Substitutions in a nanobody against a TNase-like protein

The target is a TNase-like domain-containing protein from Alphaproteobacteria, and the sequence used here may be a single domain of it.

Target sequence: MIPPPDPPAIIGQASVIDGDTLEIHGQRIRLWGIDAPESGQTCERGGQTYRCGQQAALRLARDIDGQVVTCAPHGRRDRYRRIVAKCSINMVSDSEWERVDVPVDLAAGLVVVGWAVDFPRYSGGEYADEEAMARESRNGMHAGTFIAPWEWRGRPR

Starting nanobody (VHH) sequence: QVQLQESGGGLVAAGGSLRLSCAASGNISSIVVMGWYRQAPGKERELVASITYRGITNYADSVKGRFTISRDNAKNTVYLAMASLKPEDTAVYYCAAASAADVPLGVLTPDSAGYWGQGTQVTVSS

The predicted pose of the binder on its target:
Amino acid sequence: MIPPPDPPAIIGQASVIDGDTLEIHGQRIRLWGIDAPESGQTCERGGQTYRCGQQAALRLARDIDGQVVTCAPHGRRDRYRRIVAKCSINMVSDSEWERVDVPVDLAAGLVVVGWAVDFPRYSGGEYADEEAMARESRNGMHAGTFIAPWEWRGRPR
Amino acid sequence: QVQLQESGGGLVAAGGSLRLSCAASGNISSIVVMGWYRQAPGKERELVASITYRGITNYADSVKGRFTISRDNAKNTVYLAMASLKPEDTAVYYCAAASAADVPLGVLTPDSAGYWGQGTQVTVSS
């Protein structure tokens, strides 16, 4: 008897929908464990309001840089029927005699550059260290002030 | 505003061992990855090993099983333990580091390293 294979990863070119949502092969994929500012969300830096939701999406797209994304489903679909996954790319470094592939977690990268926050309710604190580093370094949204994306979504008005 | 200070290079016989150290100072909370490059005469600088702030290591195939990178978080120091040294390991070894702003996702590349040490010579004689 052959044991069942692990659930397959979703692999392909990704379109960035917003700072924590990708689309691969027509499937919407939510990055597990983080929360990025909403598309319409604004933040403050140096007395100026800016569209931090747009900046988060642009940063995710830049990090992907057209590379193939591998998403490993993690848990159940969310309430919007998106696949929830840990997604990675392989960064490549050439050397005189070898290539070095490094799988890089896209969610961790967004948190450490300050364009997403750890979402502890779902992550159990998985990205808290990245968030602390981003805060201490004043990266991204941490260079000013912002409302947590889950709080922004819950605003009356 | 990060400074890297290497130590531990020198001359060693083939089959011998050597340990490099790289102490980081300055605004080190922004550093997400540190590592070692080497450059032999007439060759391009190449990644040898890297270690992320999460302790994830990466090695060039040519040194796997012989070299070990480690980090002492309390001392902000990265070590490269080199064993079973060969003459082709002869090079100047550079400590390198990158901040979150300089690298996507904690990967160290020659183009993305924002901070470099001055280099320490390792010479392996036959």

The site on the target spans strands carrying Ile89, Met91, Val102 and Val104, helices carrying Arg59, Asp63, Gly109, Val112, Glu126, Glu130, Met133 and Ser137, and adjoining loops. Residues are numbered sequentially along each chain, with no antibody numbering scheme. All structures and binding outcomes here are computed predictions, and none has been measured. The starting nanobody, which is the first working design, has no reliably modelled position on the target.

The first mutant, I31F+Y53I, scores below the starting design. It adds an aromatic ring to CDR1 and removes a ring and its hydroxyl from CDR2. Neither design docks reliably, so contacts cannot explain the drop.

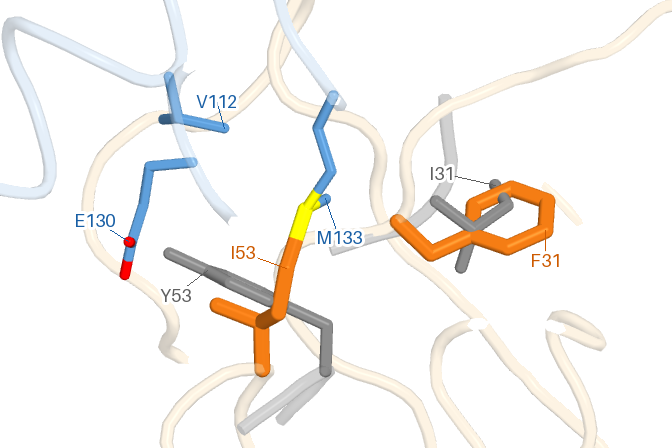
I31F+Y53I near target Val112, Glu130 and Met133, with old side chains in gray, new ones in orange and target residues in blue. Each close-up shows one of several predicted models, with close polar atoms joined by dashes; the text goes by what most predictions agree on, which may be fewer bonds.

Y53I+A100G+P104L is predicted to diminish binding. Besides removing the CDR2 tyrosine, it adds a glycine to CDR3 and takes away a proline. Both changes could loosen that loop, though there is no dependable pose to check this against.

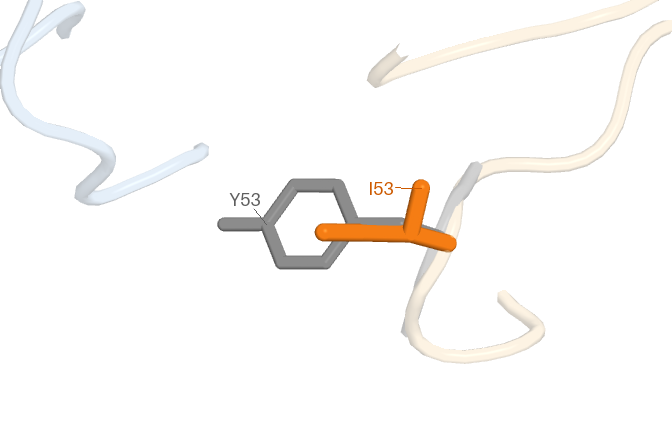
Y53I, with the old binder laid onto the new pose and no target residue close enough to draw.

Y53L+P104S is expected to hurt. The CDR2 tyrosine becomes aliphatic, and the CDR3 proline gives way to a small polar residue. The placement stays uncertain, and the two effects cannot be separated.

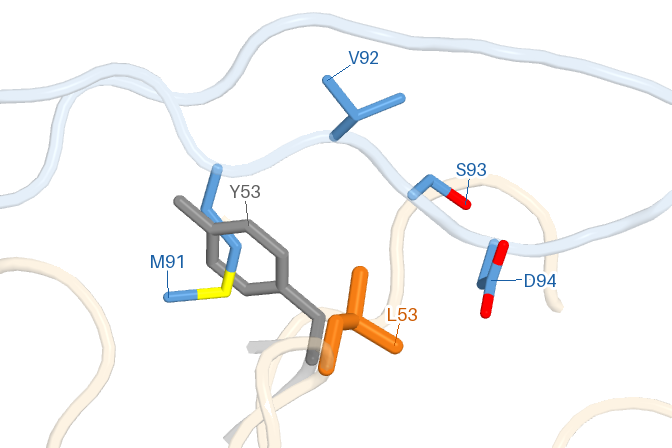
Y53L near target Met91, Val92, Ser93 and Asp94, with the old binder laid onto the new pose.

R54E+P104R+L105S is predicted to be deleterious. It reverses a charge in CDR2 and makes two nonpolar CDR3 positions polar. With no trustworthy contacts before or after, the cause remains open.

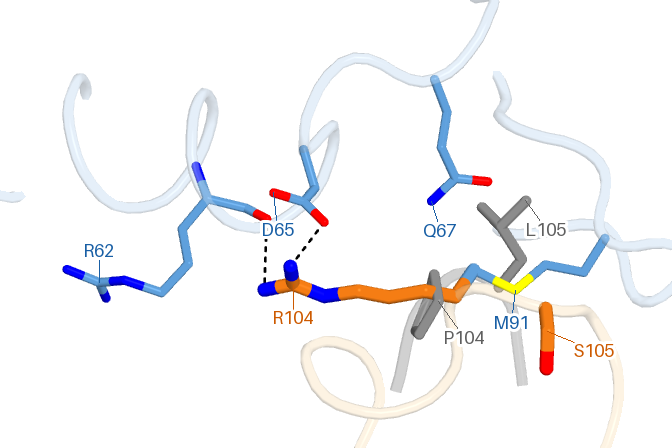
P104R+L105S near target Arg62, Asp65, Gln67 and Met91, with the old binder laid onto the new pose.

V107Y, in CDR3, is predicted to be neutral. The valine had no definable contacts, whereas the tyrosine rests against target Val102 and Val104. A ring is a reasonable partner for these nonpolar strand residues, but it brings no clear gain and is not kept.

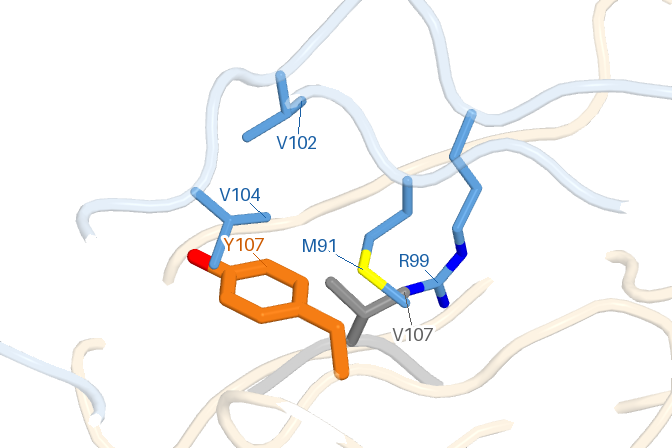
V107Y beside target Met91, Arg99, Val102 and Val104.

N58D+L105I+P110L scores below the working design, which is still the starting sequence. It puts an acid in CDR2 and, in CDR3, shifts a side-chain branch and removes a proline. No settled pose emerges to show which matters.

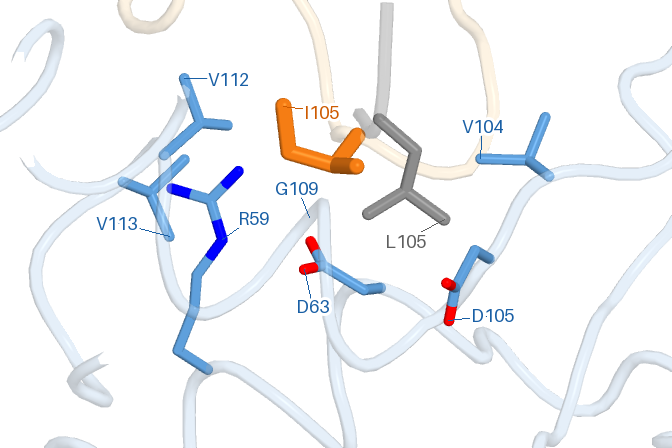
L105I among target Arg59, Asp63, Val104, Asp105, Gly109, Val112 and Val113.

S99E, in CDR3, is predicted to boost binding and becomes the working design. The nanobody now has a definable pose, yet its Glu99 makes no lasting contact with the target. The benefit may be indirect, perhaps through the shape of the loop, but the contacts do not explain it.

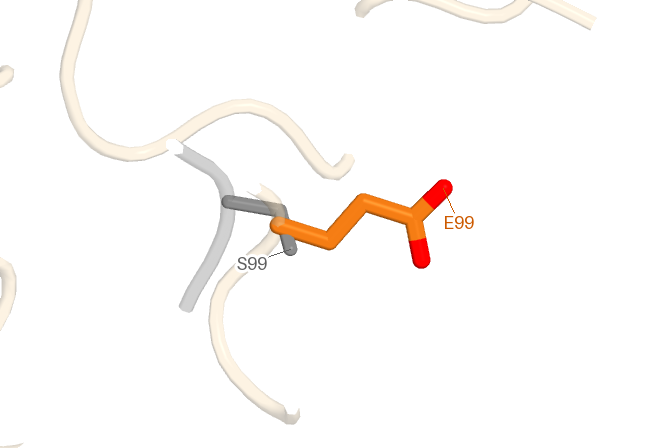
S99E, with no target residue close enough to draw.

N58L+V103E+P104E is predicted to destabilize the complex severely. In the working design, binder Asn58 grazes target Val100, binder Val103 grazes target Arg59, and binder Pro104 lies against target Met91. The mutant has no reliable pose. Replacing a nonpolar contact with a charge is a plausible cause, although any of the three substitutions could contribute.

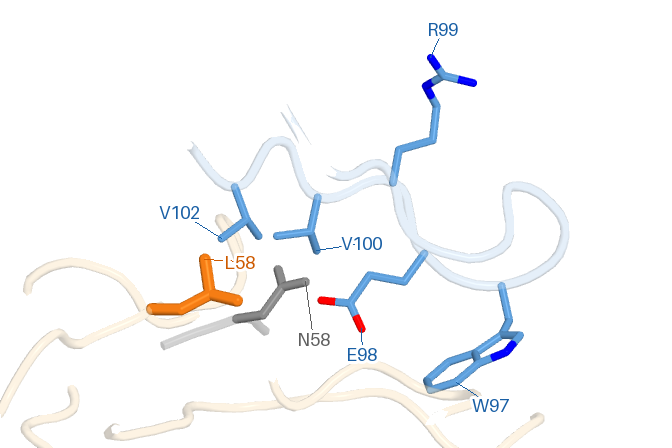
N58L near target Trp97, Glu98, Arg99, Val100 and Val102.

G55D scores level with the working design and is not carried forward. Neither glycine nor aspartate at this CDR2 position holds a steady contact with the target, which may be why the added charge is tolerated.

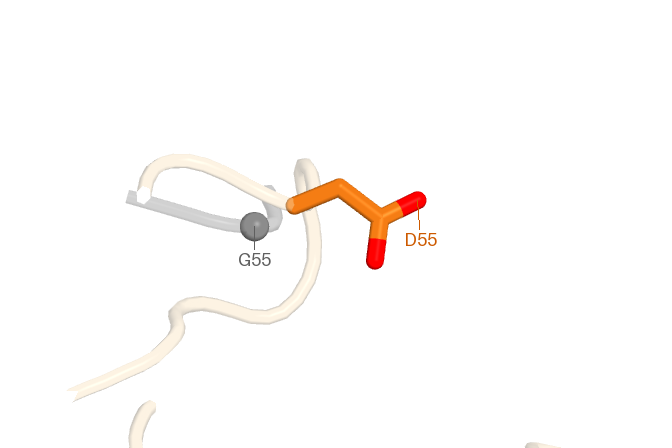
G55D, with no target residue within drawing distance.

A101P+V103S is predicted to be beneficial, and both CDR3 substitutions are kept. Binder Ala101 had no steady partner, while Pro101 accepts a backbone hydrogen bond from target Arg59. Binder Ser103 gives up the valine's faint contact with that arginine, and binder Pro104 gains packing against target Gly109. Proline may hold the backbone in a suitable shape, but the gain belongs to the pair.

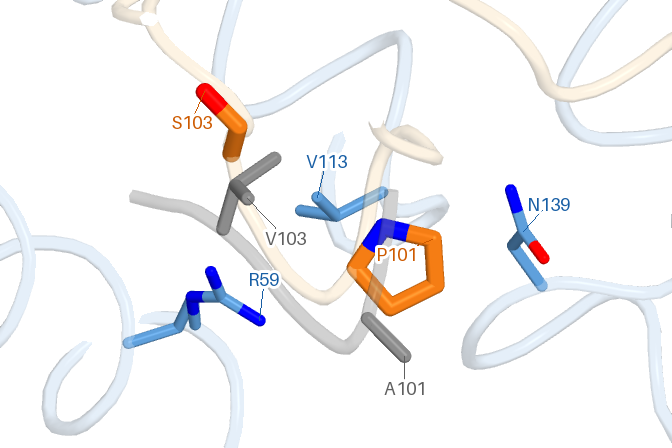
A101P+V103S near target Arg59, Val113 and Asn139.

R54Y is predicted to diminish binding sharply. In CDR2, Arg54 forms salt bridges with target Glu126 and Glu130 and a hydrogen bond to the Glu126 backbone. With tyrosine there, the nanobody no longer docks reliably. Since nothing else changes, this suggests that the long, positive side chain anchors CDR2 on the acidic patch in a way a neutral ring cannot.

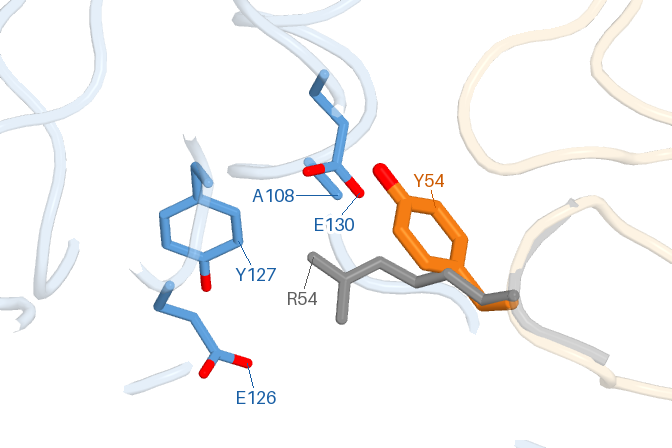
R54Y laid onto the earlier design's pose, near target Ala108, Glu126, Tyr127 and Glu130.

R54H+N58M+L105S scores far below the working design. Before the change, binder Arg54 holds the target glutamates, binder Asn58 brushes target Arg99, Val100 and Asp101, and binder Leu105 nestles against target Ile89, Val104 and Leu106. Afterwards the pose is undefined. Histidine is shorter than arginine and mostly uncharged, and serine offers little nonpolar surface, so the mutant probably weakens both the ionic and the hydrophobic contact.

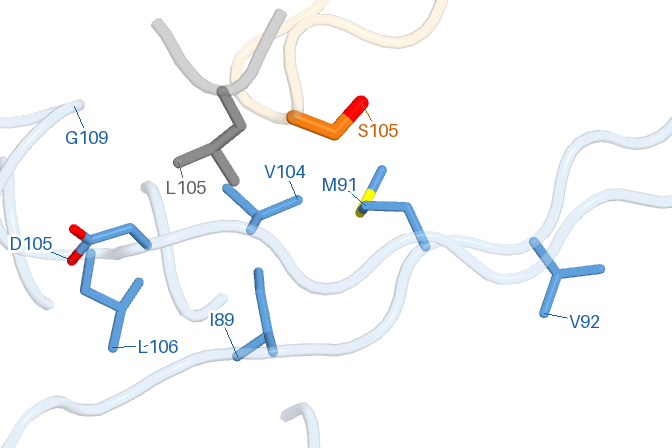
L105S among target Ile89, Met91, Val92, Val104, Asp105, Leu106 and Gly109.

L105F is predicted to stabilize the complex and joins the working design. Like the leucine, this CDR3 phenylalanine touches target Val104 and Leu106. It leaves target Ile89 but reaches Asp63, Met91, Asp105 and Gly109. The broad ring seems to cover this surface more fully, with the target glycine allowing a close approach. The gain comes even though binder Arg54 loses its salt bridge to target Glu126.

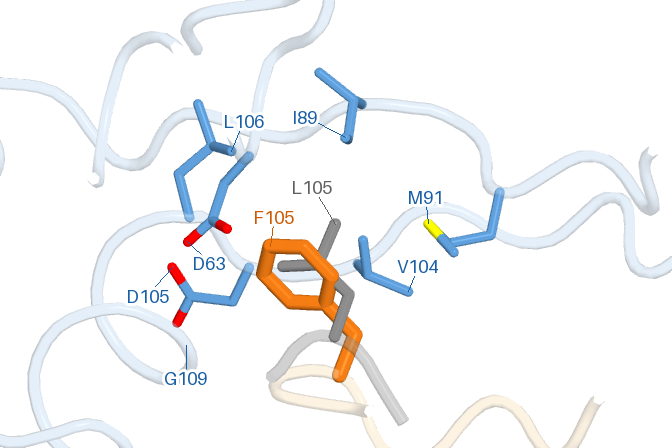
L105F among target Asp63, Ile89, Met91, Val104, Asp105, Leu106 and Gly109.

V32A+Y59N+P104T is expected to hurt badly. In the working design, CDR1 Val32 lightly touches target Val112 and Met133, CDR2 Tyr59 has no steady partner, and CDR3 Pro104 sits against target Gly109. The mutant cannot be placed with confidence. Losing the proline's packing and rigidity could be responsible, as could poorer loop support from the two smaller side chains.

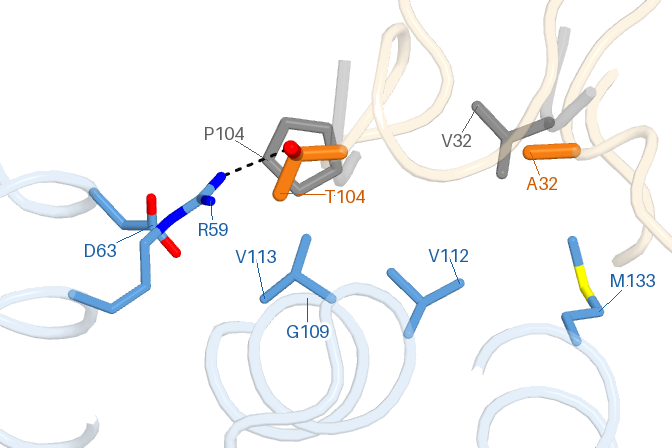
V32A+P104T near target Arg59, Asp63, Gly109, Val112, Val113 and Met133.

S30G+V107I+S112T is expected to help, and all three substitutions are carried forward. In CDR1, Gly30 keeps the hydrogen bond to target Ser137, which uses the binder's backbone and needs no serine side chain. In CDR3, Ile107 stays against target Met91 and touches Val102 in place of Val100, while binder position 112 remains without a steady contact. The larger isoleucine may fit the strands better, but no mutant tests it alone.

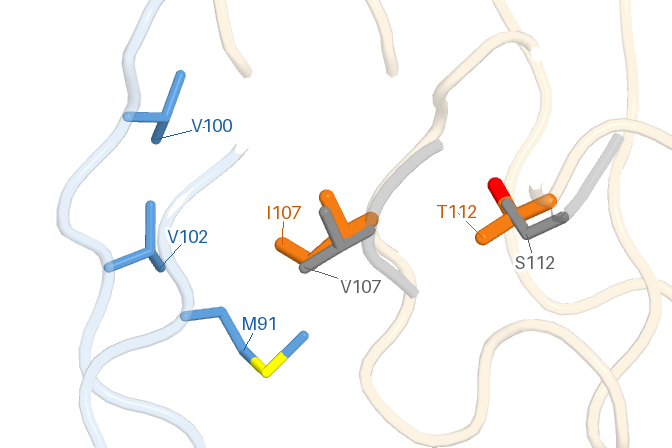
V107I+S112T, with target Met91, Val100 and Val102.

V33A+P110L is predicted to leave binding about unchanged and is not kept. Neither the CDR1 position nor the CDR3 position engages the target steadily, before or after. Binder Phe105 picks up a contact with target Ile89, without a clear overall benefit.

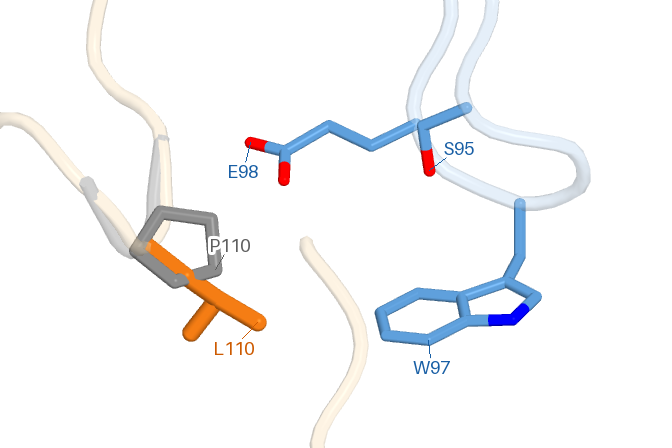
P110L near target Ser95, Trp97 and Glu98.

The best design overall is S30G+S99E+A101P+V103S+L105F+V107I+S112T. It scores far above the starting nanobody, although confidence in its predicted interface is only moderate.

Final sequence: QVQLQESGGGLVAAGGSLRLSCAASGNISGIVVMGWYRQAPGKERELVASITYRGITNYADSVKGRFTISRDNAKNTVYLAMASLKPEDTAVYYCAAAEAPDSPFGILTPDTAGYWGQGTQVTVSS

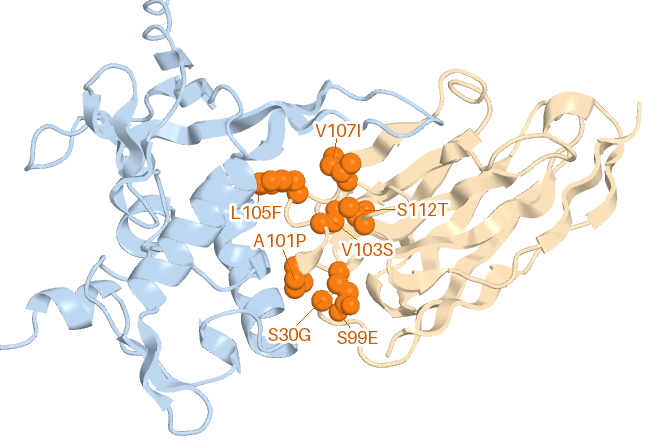
The whole final complex, with the target in pale blue, the binder in pale orange and side chains that differ from the start as orange spheres.

Against this target, the predictions favor a binder that pairs a positive charge in CDR2 with a nonpolar face on CDR3. The clearest evidence, from single substitutions, supports arginine at binder position 54, facing target Glu130 and the Glu126 backbone, and phenylalanine at 105, covering target Met91, Val104, Leu106 and Gly109. Glutamate at binder position 99 is also favored, for reasons the contacts leave unclear.

Support for the other positions comes from combined substitutions and the final model. Binder position 107 suits an aliphatic side chain such as isoleucine against target Met91 and Val102. Prolines suit binder positions 101 and 104, the first meeting target Arg59 and Asn139 and the second target Gly109, while the small binder Ala100 rests on target Val112. Binder Tyr53 hydrogen bonds to target Glu130 and lies against it and Met133, and binder Ser29 and the Gly30 backbone hydrogen bond to target Ser137.

The predictions argue against removing the binder's Arg54. They also caution against replacing its Tyr53 or Pro104, or putting serine at 105, although these changes fared poorly only in company with others. Binder Asp61, in the framework, sits near the like charge of target Glu98, a possible repulsion that remains untested. The modelled interface favors making any further change with the CDR2 arginine and the nonpolar CDR3 face left intact.